# Fitting a nanobody to a greasy patch on a DUF2294 protein

A surface rich in leucine and isoleucine offers plenty to bury, but few polar groups to hold a partner in one orientation. That is the problem posed by this site on a DUF2294 domain-containing protein from Bacillales, where helices, strands and loops form a hydrophobic patch with lysines nearby. The binder is a nanobody. All structures and binding outcomes here are predictions from modeled interfaces, not measurements.

The target sequence: MKENNLVNQLIFKVGLTEQQISLIDNKIIIIAKHKRIPVLEIIESSSDNLAEIIDRLLIDKYKEMLLRNLEEKLHFKVQLILKDYDSMREISGTIIMLDKKIESYLAG

The starting nanobody: QVQLVESGGGLVQAGDSLRVSCAGSGFTFALSAMGWFRQAPGKEREFVASILVTGRTDYADSVRGRFTISRDNAESMMYLQMNSLKPEDTAVYYCAAGGFLAFGAVRPEDYLYWGQGTQVTVSS

Structure prediction before any mutation:
Amino acid sequence: MKENNLVNQLIFKVGLTEQQISLIDNKIIIIAKHKRIPVLEIIESSSDNLAEIIDRLLIDKYKEMLLRNLEEKLHFKVQLILKDYDSMREISGTIIMLDKKIESYLAG
Amino acid sequence: QVQLVESGGGLVQAGDSLRVSCAGSGFTFALSAMGWFRQAPGKEREFVASILVTGRTDYADSVRGRFTISRDNAESMMYLQMNSLKPEDTAVYYCAAGGFLAFGAVRPEDYLYWGQGTQVTVSS
């Protein structure tokens, strides 16, 4: 199956500058810095409500694509993905809860 | 601070084997997709091989069957064993780390961190 490269880049890579990953039992915790999509800053100066709605939709899309990639590309069994983004600090937090410890899925 | 340091490059004859290594630090190595790219003079950087967090590998067609990528998560090392080397394999070889979210792992833009490169020269 061919991924949608444009949507994948927009969701996962555009503006990403740093990423830190931690493992706790069956959870993967990702703290990342990435720039907000510039058009949302323009929208926020005119309407805070619209920018917030779009932020939430992007989070929902991110979670959907992340789940698909984890299960289809890596064959992980995912129980839950939580995600939030602080637009002022440009920091996101993601928690991926698996069915078992991550080490059981990793090479070597 | 993330660092990737390649080593093991050199001058060899066509048909020889060579192993290049990449040492990673400053990130959780086991949770990063890793890759090798190469760049010959006057050409664009091209994909050579990748290895995902699960150990799955992929190779450029030009090296498939001759090159083997591997990783040692305990030592935070990635390797590229290059057998049956040809003059067209001459290039600077770059180690790259794509983080956990680099599911595609074949394009340069899939990777967040890059090493300085190690020169591999194959004479005829």

Residues are numbered sequentially along each chain, not by an antibody scheme. Each design is built on the current lead and compared with it.

At the start, the binder's CDR3 sets Phe100 among the target's Ile21, Ile28, Ile30, Leu70 and Phe76, and lays Phe103 along the helix spanning target residues 66 to 74. CDR1 and CDR2 meet the target's Leu23, Leu74 and C-terminal loop.

## The three loops around the patch

Is mutating the binder's Thr28 to Tyr, in CDR1, an improvement? No, predicted binding is on par. The threonine only grazes the target's Ile21, while the tyrosine ring rests on nearby Leu23. The binder's Leu31 also trades target Ile21 for Ile102, so packing seems to be rearranged with no net gain. Thr28 stays.

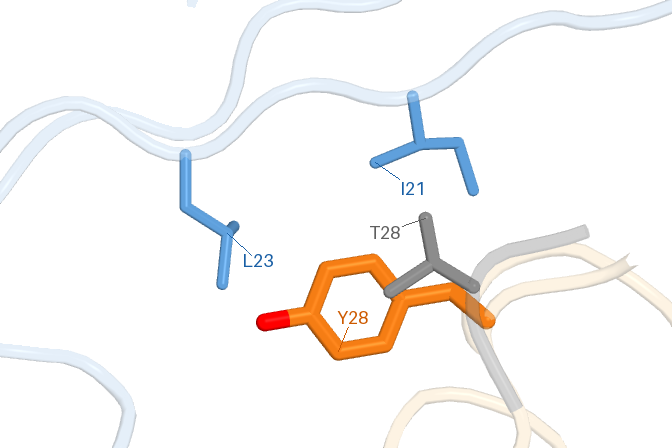
Thr28 to Tyr beside the target's Ile21 and Leu23, with the old side chain gray, the new one orange and target residues blue. Only one of the repeated predictions is pictured each time, with dashes for its possible hydrogen bonds; the text counts only contacts that most of the models share.

Does Gly55 to Ile, in CDR2, leave binding better or worse? Worse, by the prediction. The glycine lightly brushes the target's Ala107, and the variant has no reliable pose. A branched side chain may not fit here, or the loop may need glycine's flexible backbone.

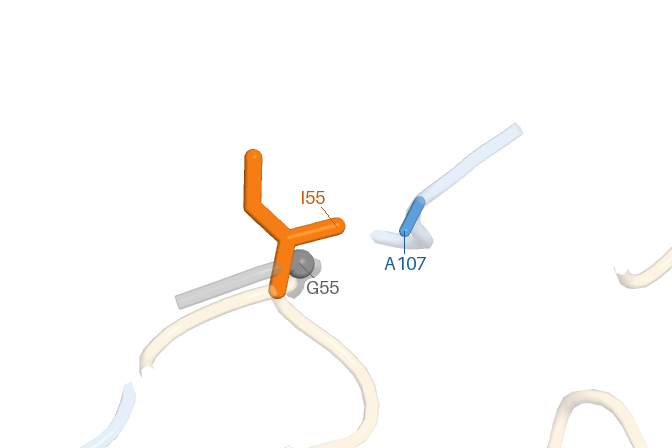
Gly55 to Ile near the target's Ala107.

Does Leu101 to Phe, in CDR3, reduce affinity? No, predicted affinity seems steady. The leucine sits loosely by the target's Phe12, Gln19, Ile30, Tyr62 and Leu66, and the larger ring packs against them all. The binder's Phe100 also reaches target Ile96. The contacts don't explain why this brings no benefit, and Leu101 stays.

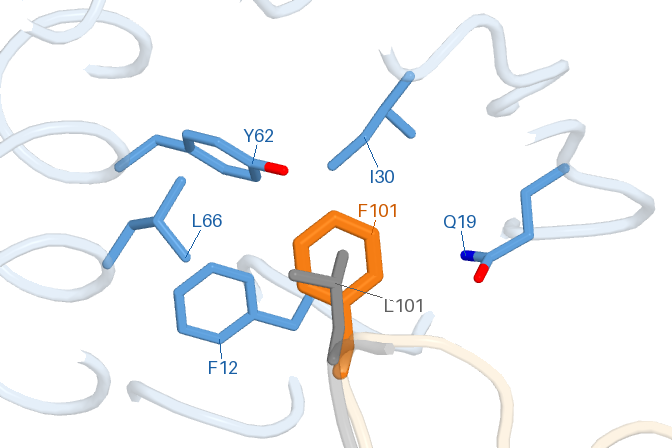
Leu101 to Phe among the target's Phe12, Gln19, Ile30, Tyr62 and Leu66.

Would Leu52 to Ile, in CDR2, mature affinity? No, computed affinity stays flat. Leucine presses on the target's Leu74, which its isomer hardly reaches, but the binder's Leu101 settles onto target Leu66. The two effects may cancel, and the lead is unchanged.

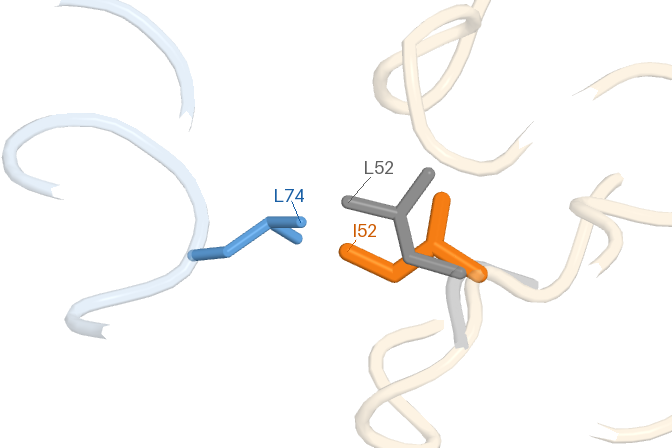
Leu52 to Ile next to the target's Leu74.

Is the binder weaker or stronger with Ala30 to Leu in CDR1, plus Val53 to Tyr and Gly55 to Ile in CDR2? It is predicted to be weaker. In the lead, Ala30 skims the target's Leu106, while Val53 packs on Leu74 and Leu106 and forms a backbone hydrogen bond with Ala107. With all three positions enlarged, no dependable pose emerges. Gly55 to Ile is already unfavorable alone, so we learn little about the other two.

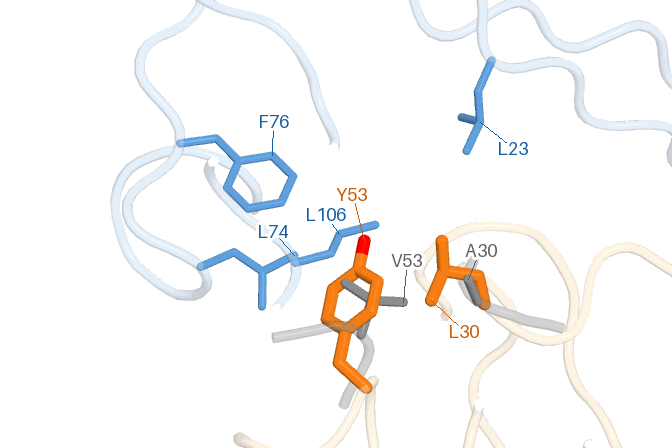
Val53 to Tyr and Ala30 to Leu, with the target's Leu23, Leu74, Phe76 and Leu106.

## Where CDR1 and CDR2 meet the target's loops

Does Leu31 to Thr, in CDR1, affect binding? It seems to: modeled binding improves. Leucine contacts the target's Ile21, Leu23 and Leu106, and the shorter threonine keeps only Leu23 and Leu106. The pose shifts, so that the binder's Thr54 moves from target Leu74 to Phe76, Arg56 meets His75, and Phe100 swaps Ile21 for Leu23. Val53 also lets go of target Leu74. Less bulk may allow the nanobody to seat better, and this design becomes the current lead.

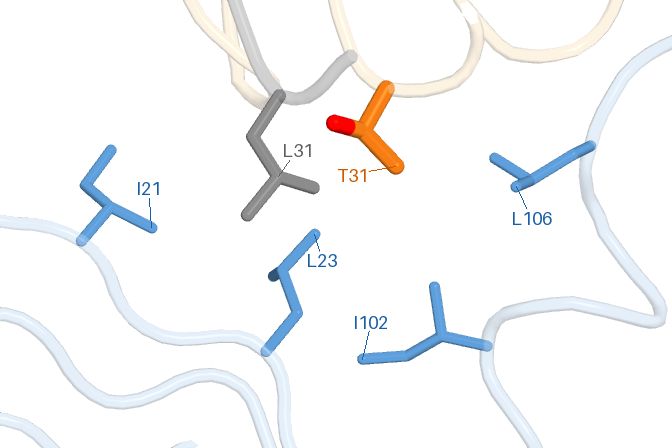
Leu31 to Thr with the target's Ile21, Leu23, Ile102 and Leu106.

Is Arg56 to Val, in CDR2, an improvement on that? Yes, a predicted improvement. Arginine hydrogen-bonds to the target's His75 and the backbone of Lys73, whereas valine keeps only the packing on His75. The binder's Val53 comes off target Leu106, but Thr54 now packs on Leu74 and hydrogen-bonds to its backbone, and framework Asn73 gains a backbone bond with target Gly108. A compact side chain plausibly lets these neighbors fit more closely. Val56 is carried forward.

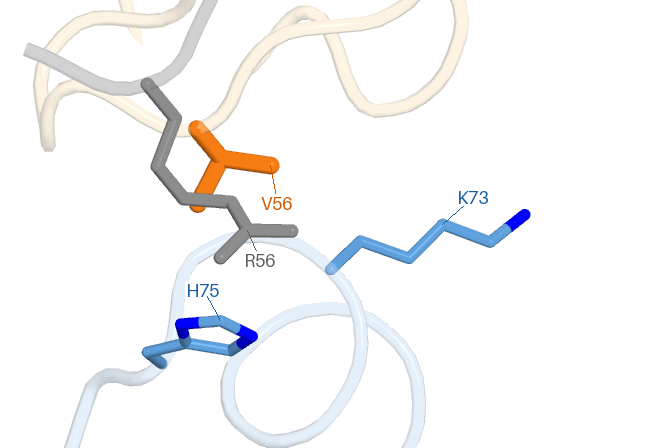
Arg56 to Val beside the target's Lys73 and His75.

## The rim and the far end of CDR3

Do Ala30 to Lys in CDR1, with Val106 to Leu and Pro108 to Leu in CDR3, leave binding better or worse? The prediction is worse. Where alanine only skims the target's Leu106, lysine packs on it and forms a salt bridge with Glu103. Neither CDR3 position has a lasting target contact before or after.

The binder's Asp110 regains a salt bridge with target Lys13, but the pose shifts, Thr54 loses its bond to target Leu74, and Val56 leaves His75. The new ion pairs apparently don't pay for disturbing CDR2, though no single mutation can be blamed.

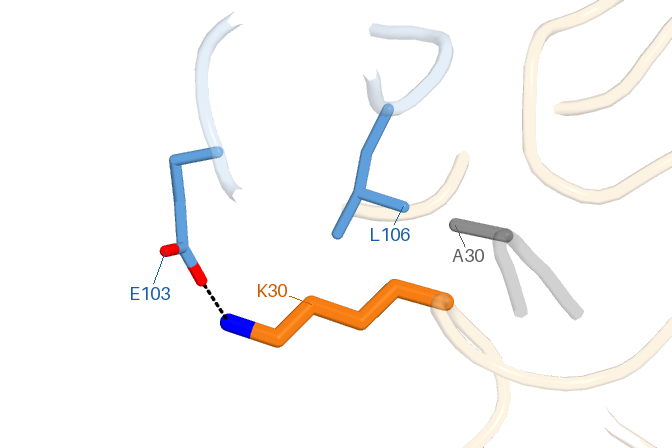
Ala30 to Lys with the target's Glu103 and Leu106.

Do Val106 to Leu, Arg107 to Asp and Tyr111 to Val, all in CDR3, reduce affinity? No, predicted affinity seems to increase. None of the old residues touches the target steadily, and of the new ones only Asp107 grazes it, at Lys13. The binder's Asp110 pairs with that lysine again and Val53 returns to target Leu106, while Phe103 loses target Leu66 and Leu112 loses Phe12.

Arg107 lies near Lys13 in the starting model, so reversing its charge may suit the neighborhood. The credit belongs to the group, however, and all three mutations enter the current lead.

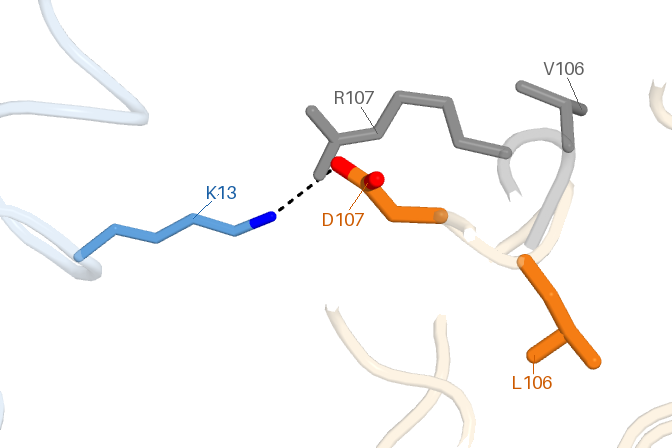
Arg107 to Asp and Val106 to Leu, with the target's Lys13.

## CDR2 and CDR3 across the patch

Would Phe103 to Arg, in CDR3, mature affinity? No, it sharply erodes predicted affinity. The ring lies against the target's Asn69, Leu70, Lys73 and Leu74, and with arginine the model cannot place the binder with confidence. A positive charge probably fits poorly between leucines and a lysine.

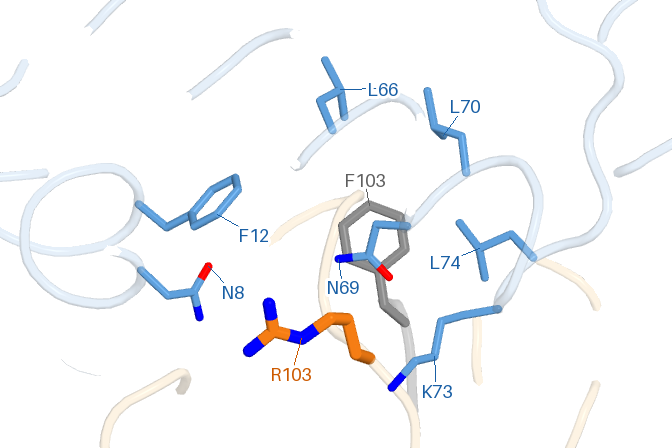
Phe103 to Arg with the target's Asn8, Phe12, Leu66, Asn69, Leu70, Lys73 and Leu74.

Is the binder weaker or stronger with Thr54 to Leu and Gly55 to Tyr in CDR2, plus Phe100 to Ile in CDR3? Much weaker, in the prediction, and no trustworthy pose is found. The mutations remove the hydroxyl of Thr54, which bonds to target Leu74, and add bulk near target Ala107. They also take away the ring nestled among the target's Leu23, Ile28, Phe76 and Ile102. Any of these could be responsible.

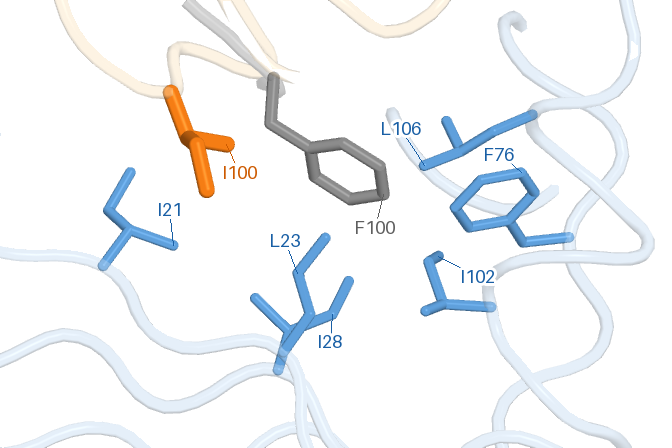
Phe100 to Ile among the target's Ile21, Leu23, Ile28, Phe76, Ile102 and Leu106.

Does Asp110 to Pro, in CDR3, affect binding? It seems to: computed binding weakens. Aspartate forms the salt bridge with the target's Lys13, while proline makes no lasting contact. In the shifted pose, the binder's Ala105 and Leu106 find target Asn69 and Phe12, but Thr54 loses its hydrogen bond, Leu101 leaves target Ile30, and Phe103 leaves Asn69. Both the missing charge and proline's rigid backbone may contribute.

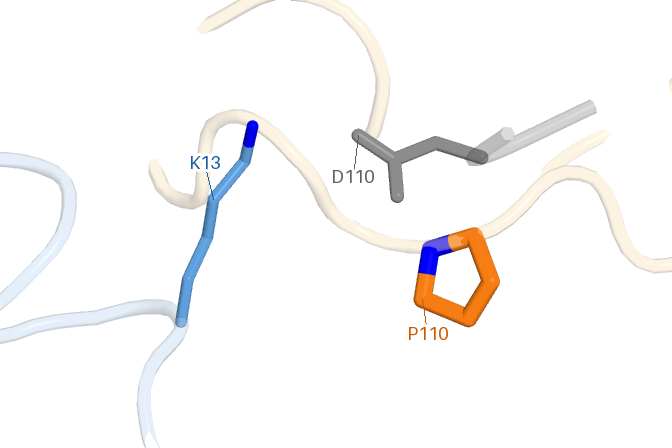
Asp110 to Pro near the target's Lys13.

Are Val53 to Ile and Thr54 to Val in CDR2, with Phe103 to His in CDR3, an improvement? No, they are predicted to be a big step backward, leaving no credible pose. Isoleucine adds bulk by the target's Leu106, and valine mimics threonine's shape without the hydroxyl that reaches target Leu74. Histidine offers the helix a smaller, more polar ring. These modest-looking changes cannot be judged separately.

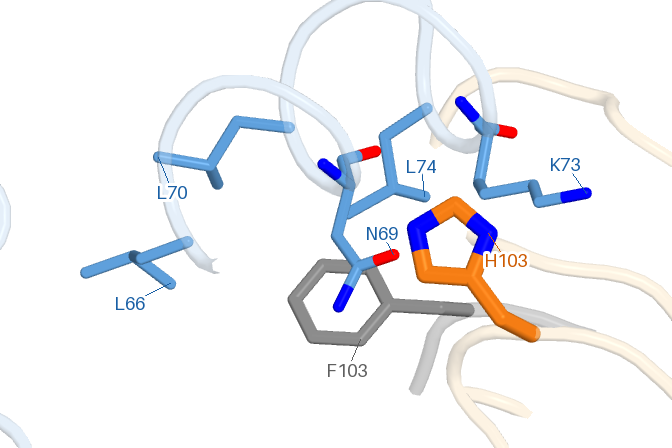
Phe103 to His, laid onto the earlier design's pose, with the target's Leu66, Asn69, Leu70, Lys73 and Leu74.

Do Leu52 to Tyr and Val53 to Tyr in CDR2, with Phe103 to Ile in CDR3, leave binding better or worse? Far worse, according to the model, which settles on no clear pose. Large rings replace the aliphatic side chains on the target's Leu74 and Leu106, and the flat ring on the helix is lost. Crowding, poorer coverage or both could be the cause.

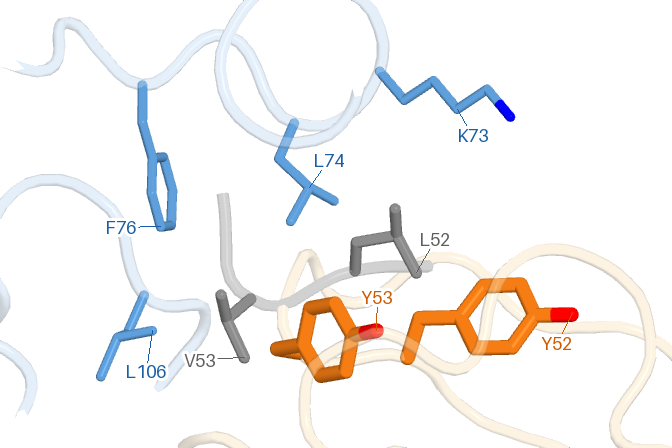
Val53 to Tyr and Leu52 to Tyr, with the target's Lys73, Leu74, Phe76 and Leu106.

Does Phe100 to Tyr, in CDR3, reduce affinity? Yes, predicted affinity drops steeply, and the pose becomes uncertain. Phenylalanine sits among the target's Leu23, Ile28, Phe76 and Ile102, all nonpolar. The added hydroxyl probably lacks either room or a hydrogen-bonding partner there.

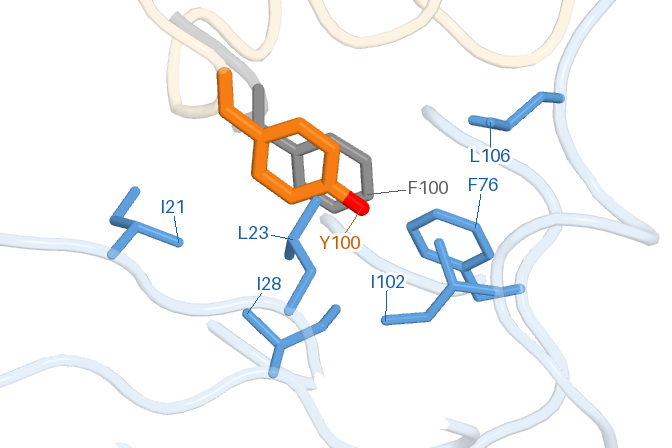
Phe100 to Tyr, laid onto the earlier design's pose, among the target's Ile21, Leu23, Ile28, Phe76, Ile102 and Leu106.

Would Val53 to Leu, in CDR2, mature affinity? No, it erodes computed affinity severely. Leucine keeps valine's packing on the target's Leu106 and its backbone bond with Ala107, and adds Leu74. Yet the pose shifts: the binder's Thr54 loses its hydrogen bond and its contact with target Tyr105, and Val56 leaves His75. The extra carbon seems to push its neighbors out of place, a cost that new packing by the binder's Phe100 and Phe103 doesn't offset.

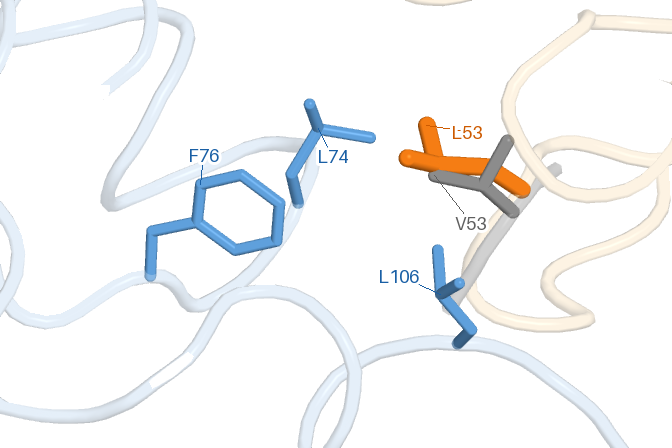
Val53 to Leu with the target's Leu74, Phe76 and Leu106.

Is the binder weaker or stronger with Leu101 to Pro, in CDR3? It is expected to be much weaker. Leucine now packs on the target's strand residues Ile21, Ile28 and Ile30, whereas proline contacts Phe12 and Leu66. As the pose shifts, CDR1 gains contacts with target Ile21, but the binder's Thr31 leaves target Leu106, and Leu52 and Thr54 lose their packing and hydrogen bond, respectively, with Leu74. Since phenylalanine is tolerated in the starting design, proline's short reach or constrained backbone is the likely problem.

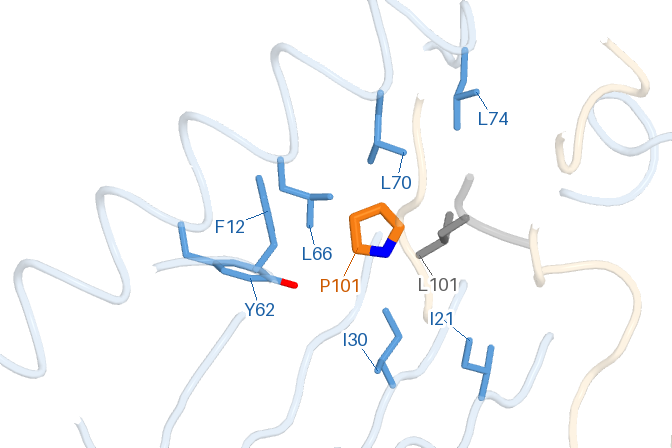
Leu101 to Pro with the target's Phe12, Ile21, Ile30, Tyr62, Leu66, Leu70 and Leu74.

## The whole interface

The best design carries Leu31 to Thr, Arg56 to Val, Val106 to Leu, Arg107 to Asp and Tyr111 to Val. It is predicted to bind far better than the start, with a confidently modeled interface.

Its sequence: QVQLVESGGGLVQAGDSLRVSCAGSGFTFATSAMGWFRQAPGKEREFVASILVTGVTDYADSVRGRFTISRDNAESMMYLQMNSLKPEDTAVYYCAAGGFLAFGALDPEDVLYWGQGTQVTVSS

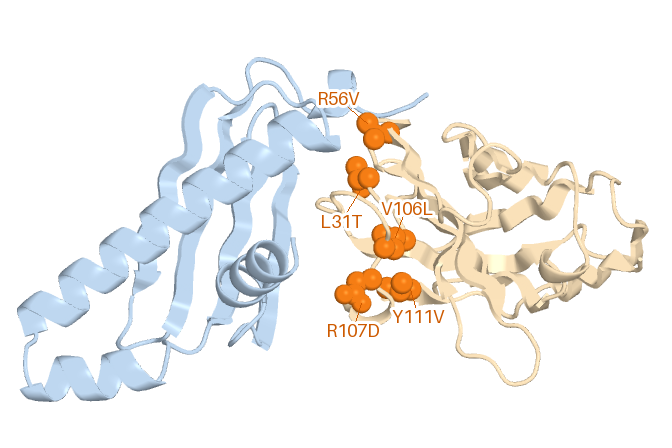
The final complex, with the target pale blue, the binder pale orange and side chains that differ from the start as orange spheres.

For this target, the predictions favor a hydrophobic CDR3 core. The binder's Phe100 sits against target Leu23, Ile28, Phe76 and Ile102, Phe103 covers the helix around target Leu70 and Leu74, and leucine or phenylalanine suits position 101.

They also favor compact side chains at the binder's Thr31, Val53, Gly55 and Val56, with an aliphatic residue at 52. Backbone hydrogen bonds appear to fix the orientation: Val53 and framework Asn73 hold the target's C-terminal loop, and the Thr54 hydroxyl reaches target Leu74. Every design modeled as losing that Thr54 bond is predicted to bind worse. Near the target's Lys13, the models prefer an acidic residue at the binder's position 110, and perhaps at 107.

The predictions argue against a hydroxyl on the ring at 100, a positive charge at 103, proline at 101 or 110, and extra bulk at 53 or 55. A new contact seems worth having only if the rest of the nanobody stays well seated.